The target was a type II toxin-antitoxin system mRNA interferase toxin of the RelE/StbE family.

Target sequence: MKRKIEYSPGYLRDAKKIAKKYPHLKKSYTELLDKLSNNPFNPTLRTHPLKGNLEGKYACSLTYELRVVFKLYDDIVHLLDIGSHDEVY

Starting nanobody, numbered sequentially along the chain: DVQLVESGGGLVQPGGSLRLSCVASGFTFNKYVMGWVRQAPGKGLEWVSEIDVVGFIGYADSVKGRFAISRDNAKNTLYLQMNRLKPEDTAVYYCARGETGRGGFDYAGQGTQVTVSS

In silico complex, binder last:
Amino acid sequence: MKRKIEYSPGYLRDAKKIAKKYPHLKKSYTELLDKLSNNPFNPTLRTHPLKGNLEGKYACSLTYELRVVFKLYDDIVHLLDIGSHDEVY
Amino acid sequence: DVQLVESGGGLVQPGGSLRLSCVASGFTFNKYVMGWVRQAPGKGLEWVSEIDVVGFIGYADSVKGRFAISRDNAKNTLYLQMNRLKPEDTAVYYCARGETGRGGFDYAGQGTQVTVSS
């Protein structure tokens, strides 16, 4: 069963900047969200658990440089932030 | 109740322009992917364009460079600016919404007719 995608306010602010700056990433972004909804642990996402203050959250790769941080529930992927490696870790 | 109400269609000569509008109600507009699909006489539905929750935009190859989709979340309104119209663009145009990660659209309006003819 696919999970529903939910957006935090922080994610929306940062993702809107990414969409404006990198409009060419439309296809990659759509594919990432489809994969997250179907299986957040799809190997192509390179999902890994986060530690410390971010325990209980995961990060996956939109590109080599850009990461998406999210939390998982049984029926929801809750998107928390998107940005460069240095901005989200 | 979800409602999507399209307007702005009409009869136009080849090379002309039209701007379609779609006013949405009954749901949180800014949380949904919005788009346009069309159905030409005797054909199935064709995906035209979409704009997602964060502003990424897609177009079908047949309309790229001629059509521009936009959304105004404050007015719950989706737009499609259609330029350099061709007879092949003749169709009923439907405003549609979809959930991220669910694939495709789950609701569409009643449509507005666009006719491009000499």

Binding was never measured; all structures and outcomes here are computed predictions.

Round 1 made V54Y, I57Q and T100Y in the starting nanobody, and predicted recognition of the target deteriorated sharply. V54 had rested against target A15, K16 and Y29, while T100 had met target I5 and L33 and hydrogen-bonded to Y7. The variant could not be placed reliably, perhaps because the tyrosines needed more room. The start remained the current lead.

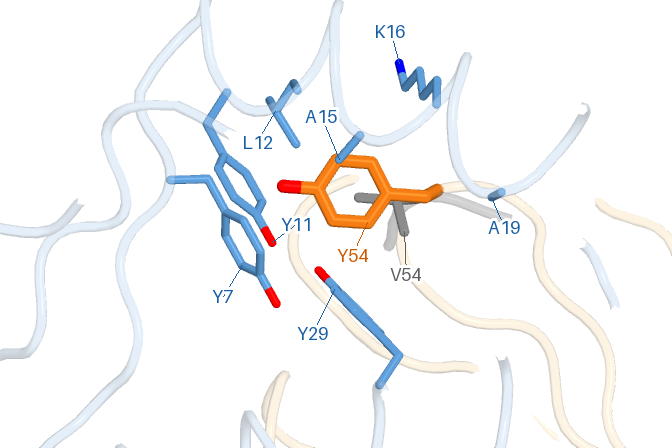
V54Y overlaid on the earlier pose near target A15, K16 and Y29, with the old side chain gray, the new one orange and target residues blue. Each close-up shows one of several predicted models, with close polar atoms joined by dashes; the text counts only contacts that most of the models share.

In round 2, the effect of F56N, G101S and R102Y was a large reduction in modelled engagement. F56 had nestled among target A19, P23, L25, K26 and Y29, whereas G101 and R102 had only grazed the target. No dependable complex emerged. Losing the aromatic ring was a plausible cause, though it was not tested alone.

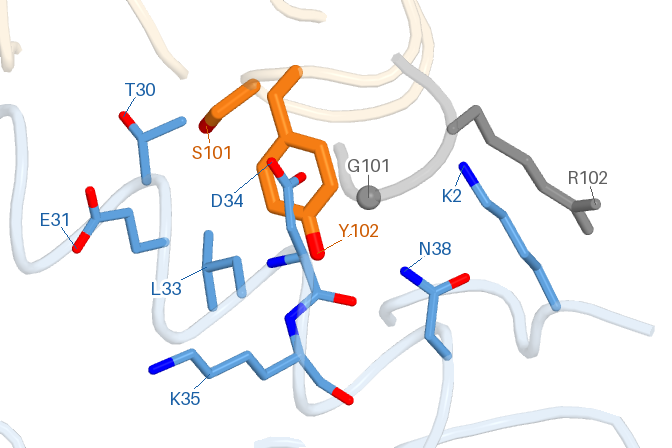
R102Y and G101S overlaid on the earlier pose near target K2, L33 and D34.

With K31L and V54P in round 3, the predicted interaction benefited greatly, and this variant became the current lead. L31, like the lysine, only brushed target Y7 and L12. P54 kept target A15 and Y29 but gave up K16. Nearby, binder D52 gained a salt bridge to target K26 and packing against Y29, and binder F56 reached target I18. Proline may have held the loop in a shape that suited its neighbours, although the two mutations were not separated.

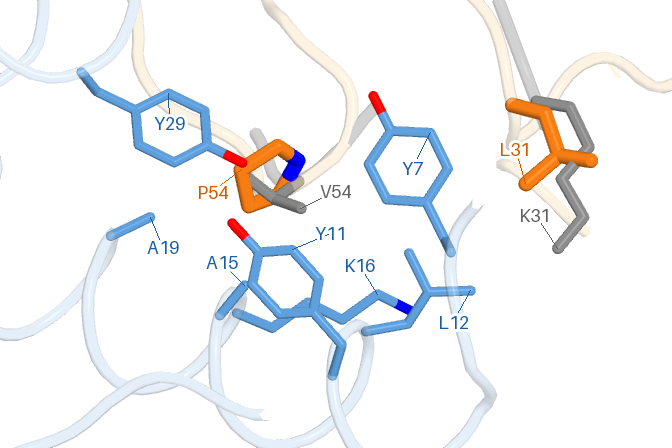
V54P and K31L with target Y7, L12, A15 and Y29.

Once round 4 introduced P54T and G55W, the computed interaction was severely undermined, leaving no trustworthy pose. P54 had sat against target A15 and Y29, with G55 at the edge of target A19. Proline restricts the backbone and glycine permits unusual turns, so replacing both may have reshaped the loop.

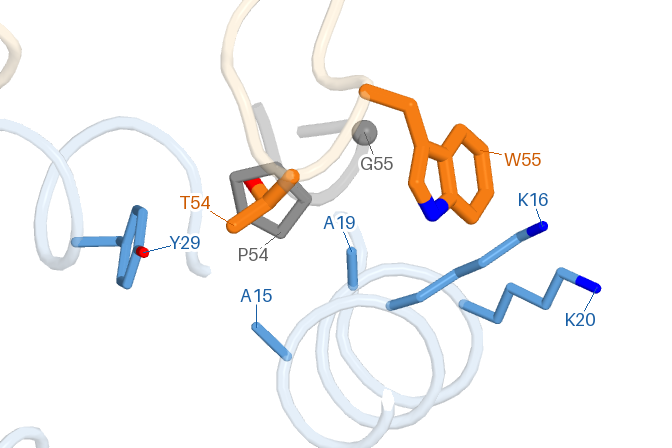
P54T and G55W with target A15, A19 and Y29.

When P54V and F56W were made in round 5, expected recognition fell far below that of the current lead. Both original residues had packed against target Y29, and F56 had also covered the patch around target A19 and P23. Their replacements could not be positioned with confidence, so contacts did not reveal which mattered.

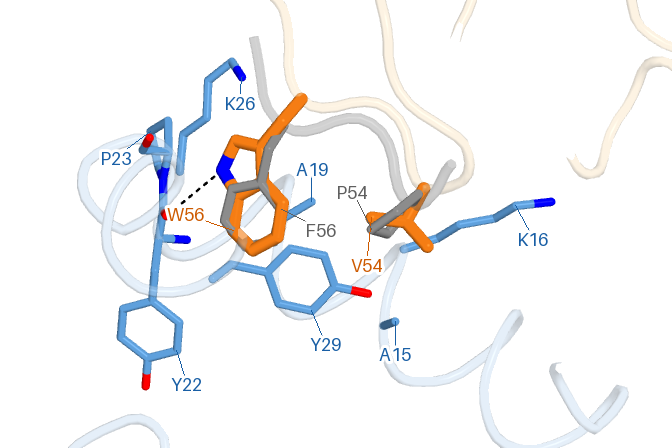
F56W and P54V with target A15, P23, K26 and Y29.

Round 6 tried L31F and T100L, which left predicted engagement comparable to the current lead. F31 stayed at the fringe of target Y7 and L12. L100 retained target L33 but lost threonine's contacts with I5 and Y7, suggesting that the hydrogen bond to Y7 was dispensable. Neither mutation was carried forward.

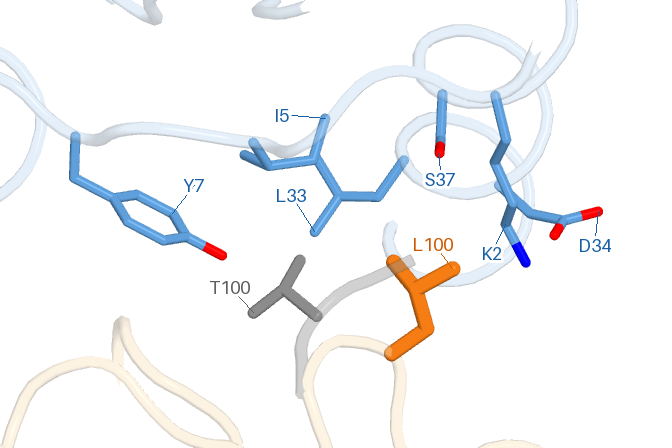
T100L with target I5, Y7 and L33.

The modelled interaction with the L31F, I57V and G101D variant of round 7 suffered heavily, and its placement was uncertain. F31 had just been tolerated, and I57 had only skimmed target K26. G101, however, had formed a backbone hydrogen bond to target K2. Aspartate might have strained that backbone or been repelled by nearby target D34.

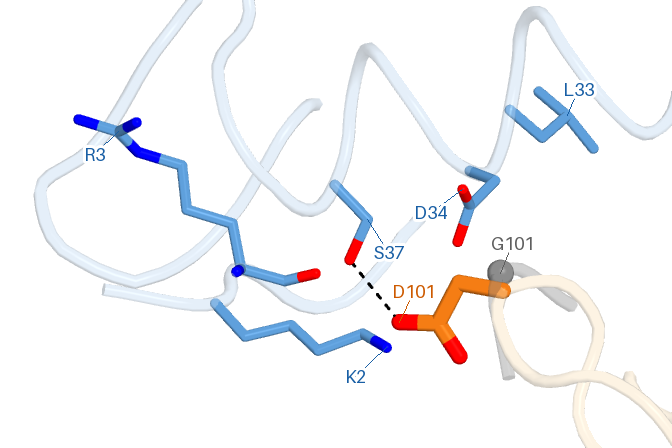
G101D with target K2, L33, D34 and S37.

After E50G, T100V and G101Y in round 8, predicted binding was much weaker, with no convincing pose. Glycine removed the side chain that had formed E50's salt bridge to target K26, valine lacked T100's hydroxyl, and tyrosine added bulk where G101 had bonded to target K2. The loss could not be assigned to any one of them.

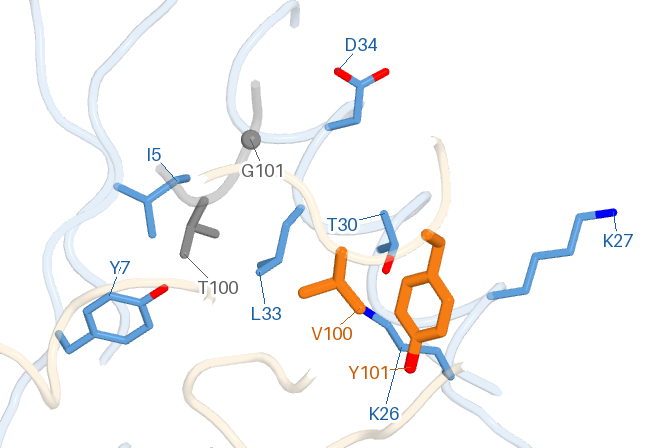
T100V and G101Y overlaid on the earlier pose near target I5, Y7, L33 and D34.

Round 9 brought L31E, V53W and P54I, and computed recognition deteriorated steeply. V53 had leaned on target Y7, and P54 on target A15 and Y29. The new contacts were unresolved, but larger side chains at these adjacent positions may have crowded the interface.

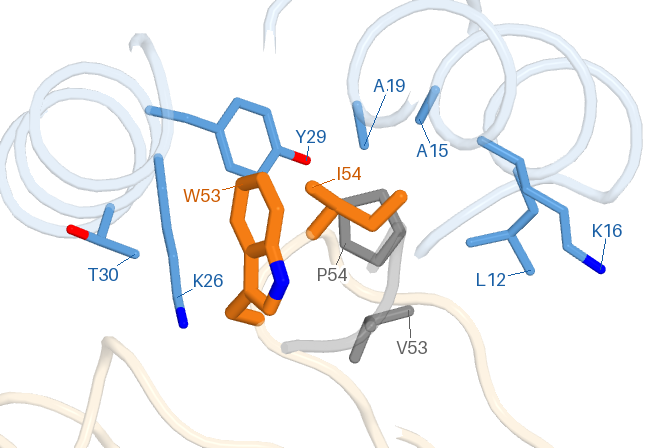
P54I and V53W with target L12, A15 and Y29.

The effect of G55L, F56L and R102M in round 10 was greatly reduced predicted engagement, without a reliable complex. G55 and R102 had made only glancing contacts, while F56 had spanned target I18, A19, P23, L25, K26 and Y29. Leucine may have been too small for that patch, or the loop may have needed its glycine.

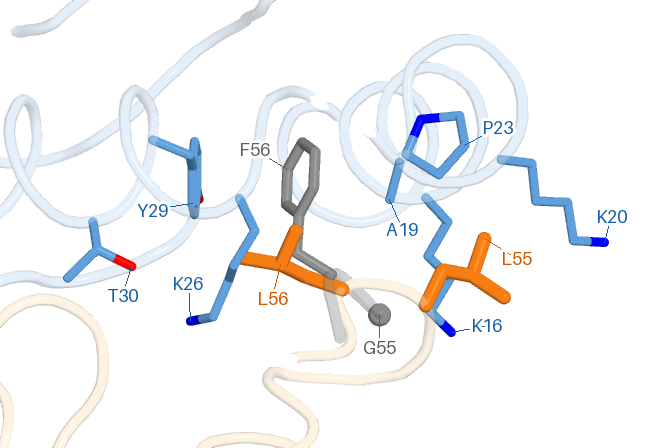
F56L and G55L overlaid on the earlier pose near target A19, P23, K26 and Y29.

Round 11 combined D52N, P54V and F56W, and the modelled interaction suffered badly. W56 kept phenylalanine's partners and added hydrogen bonds to the backbone of target Y22 and P23, while V54 regained target K16. However, N52 lost the salt bridge to target K26, and binder E50 no longer packed against that lysine. A looser hold on K26, or a loop without its proline, may have outweighed the additions.

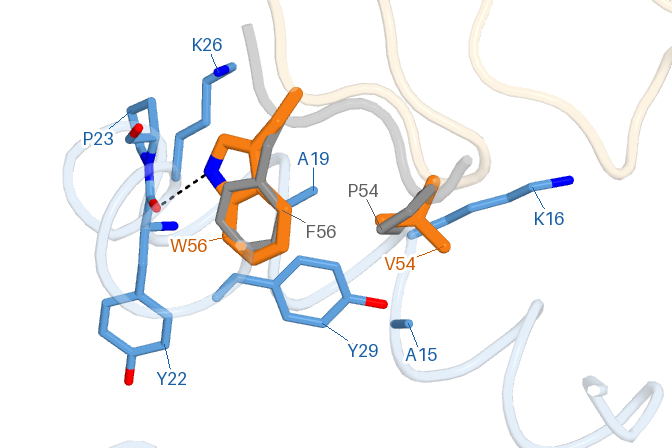
F56W and P54V with target K16, Y22, P23 and K26.

Once V53Y, P54L and G55Y were made in round 12, the expected interaction was deeply undermined and no clear pose remained. Compact residues facing target Y7, A15, A19 and Y29 had all become larger, which probably suited neither the available space nor the loop's turn.

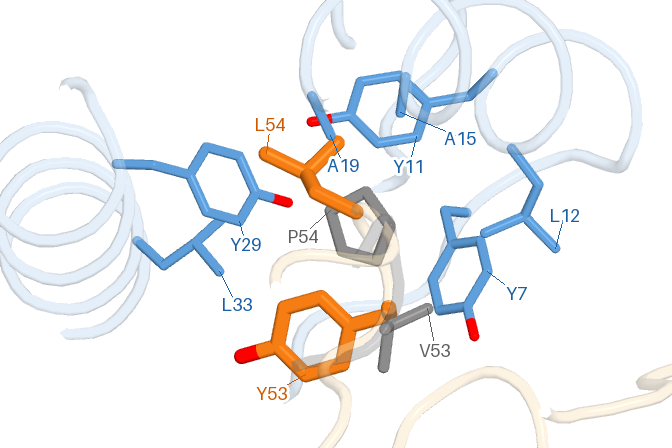
P54L and V53Y with target Y7, A15 and Y29.

When round 13 applied D52N, F56W and T100E, predicted recognition improved, and this variant became the current lead. N52 gave up the salt bridge to target K26. W56 covered the same patch as phenylalanine and hydrogen-bonded to the backbone of target Y22, as an indole NH can and a phenyl ring cannot. E100 lay against target Y7 and L33, while binder L31 and R102 settled onto target L12 and K2, respectively. Round 11 had shared N52 and W56, so the contrast lay in P54, E100 or both.

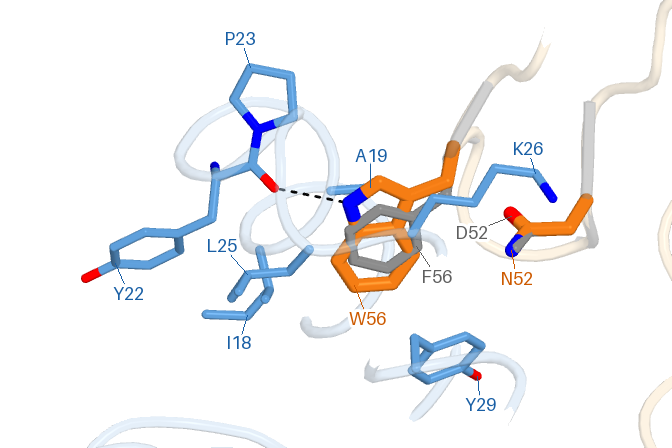
F56W and D52N with target Y22, P23, K26 and Y29.

In round 14, W56L and E100D reduced computed engagement drastically, and the nanobody had no settled position. Leucine offered neither tryptophan's broad face nor its hydrogen bond to target Y22, and aspartate had less reach toward target Y7 and L33. As in round 10, leucine at 56 was suspect but not isolated.

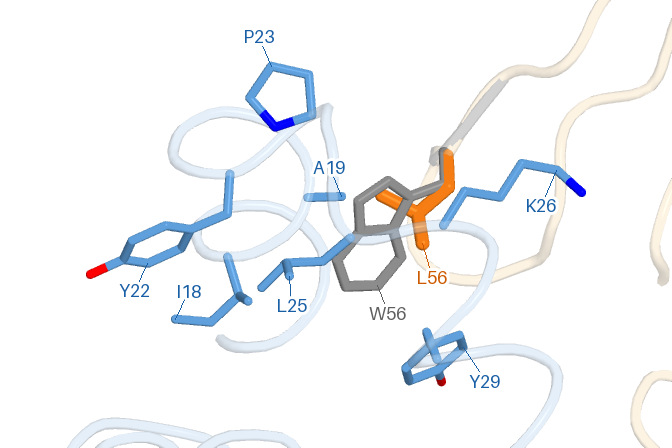
W56L overlaid on the earlier pose near target I18, Y22, P23 and L25.

For the N52D, W56Y and G58H variant of round 15, the predicted interaction suffered severely, with no credible pose. D52 had been present in an earlier lead, which pointed toward the other mutations. Tyrosine may have fitted the W56 site poorly, or histidine may have crowded target K26, which G58 had lightly touched.

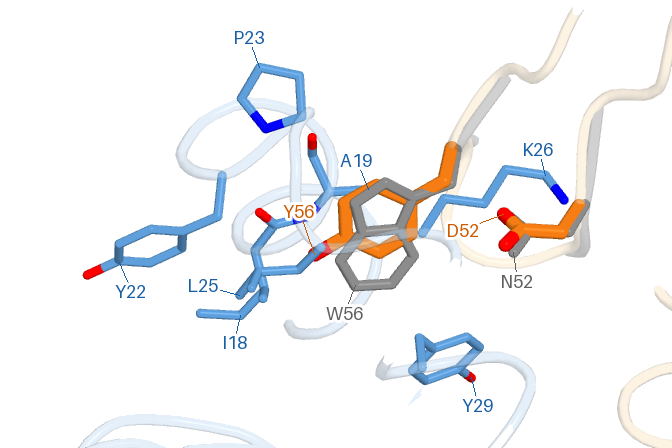
W56Y and N52D overlaid on the earlier pose near target Y22, K26 and Y29.

With N30S and R102S in place in round 16, the modelled interaction was weakened. S30 lost a faint contact with target L12, and S102 scarcely reached target K2, where arginine had packed. L31's packing on target L12 and G101's hydrogen bond to target K2 also disappeared. The long arginine side chain may have helped seat its loop despite the like charges.

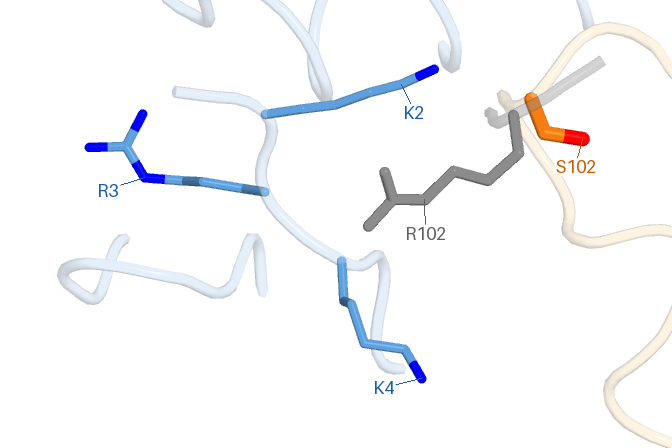
R102S with target K2, R3 and K4.

Round 17 made P54V, W56Q and R102D, and expected recognition deteriorated greatly, leaving the pose undetermined. The proline beside target A15 and Y29 and the ring beside target P23 were removed together, along with the arginine at target K2. Any of these losses could have contributed.

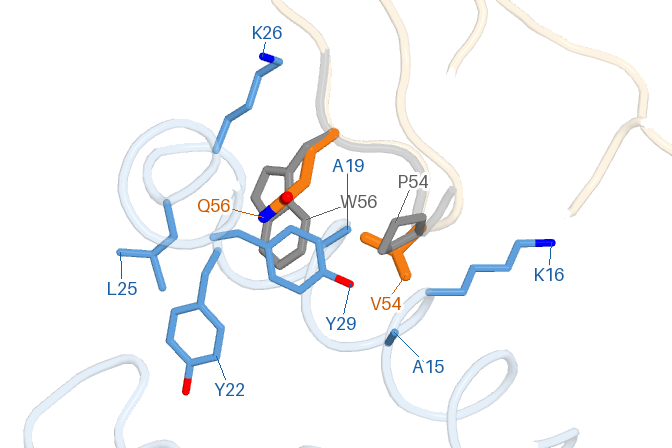
W56Q and P54V overlaid on the earlier pose near target A15, Y22, K26 and Y29.

The effect of P54L alone, in round 18, was a large drop in predicted engagement. Leucine kept target A15 and Y29 and even added A19, but binder L31, E50 and V53 lost their packing on target L12, K26 and Y7, respectively. This isolated the value of proline and suggested that it worked by keeping the surrounding interface aligned.

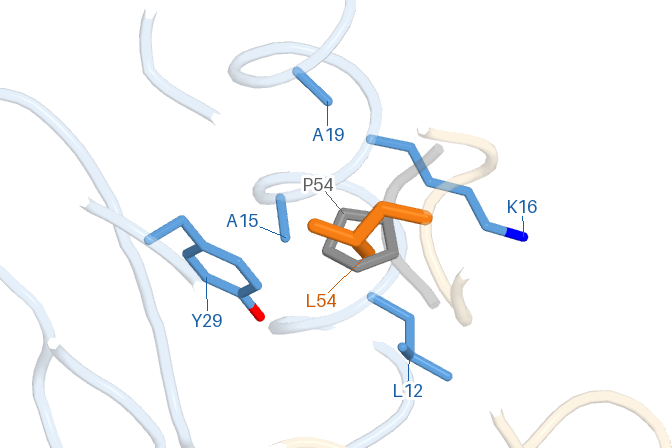
P54L with target L12, A15, A19 and Y29.

Round 19 tested E100A, and the computed interaction benefited, making this variant the current lead. Glutamate had lain against target Y7 and L33, whereas alanine packed against I5 on a target strand. Removing a charge from this largely nonpolar patch plausibly helped.

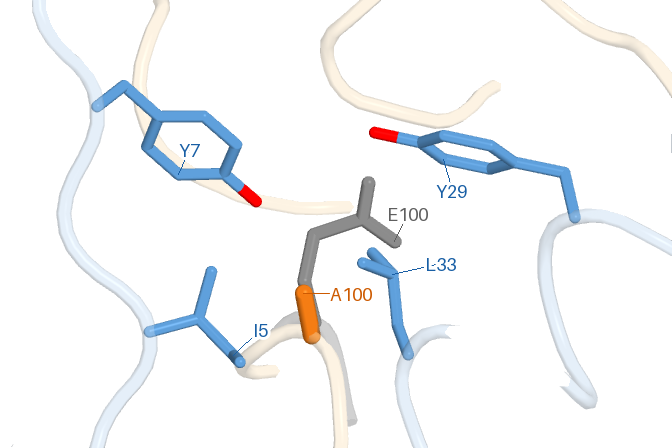
E100A with target I5, Y7 and L33.

The best design overall was the round 19 variant, carrying K31L, D52N, V54P, F56W and T100A, and its predicted binding ranked far above that of the start.

Final sequence: DVQLVESGGGLVQPGGSLRLSCVASGFTFNLYVMGWVRQAPGKGLEWVSEINVPGWIGYADSVKGRFAISRDNAKNTLYLQMNRLKPEDTAVYYCARGEAGRGGFDYAGQGTQVTVSS

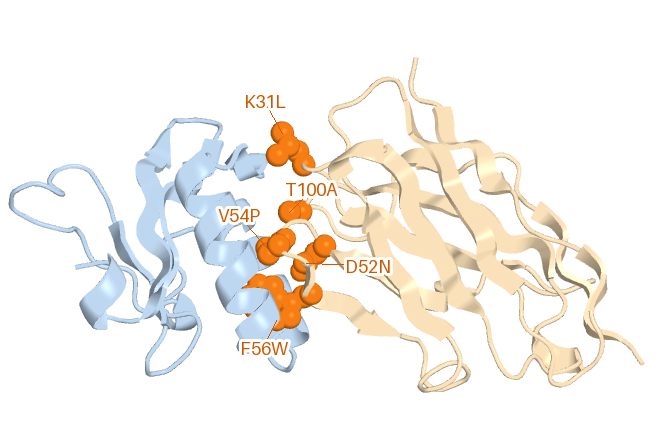
The whole final complex, with the target pale blue, the binder pale orange and side chains that differ from the start as orange spheres.

The predictions favored a binder built around P54 and W56. Proline suited the helical surface at target A15 and Y29, and every variant that replaced it fared far worse. Position 56 called for a large hydrophobic aromatic against target I18, A19, P23, L25, K26 and Y29. Phenylalanine served, and tryptophan added a hydrogen bond to the target Y22 backbone, though its benefit was never isolated. Around these, an acidic E50 paired with target K26, and a compact V53 met target Y7.

On the binder's other contact loop, position 100 accepted several side chains, with small, uncharged alanine favored over glutamate, while the G101 backbone and the long R102 side chain held target K2. The D52 salt bridge and the T100 hydrogen bond were both expendable. The predictions argued against leucine, asparagine, glutamine or tyrosine at 56, added bulk at 53 or at glycines 55, 58 and 101, and shortening E50 or R102, although all of those cautions came from mutations made in combination.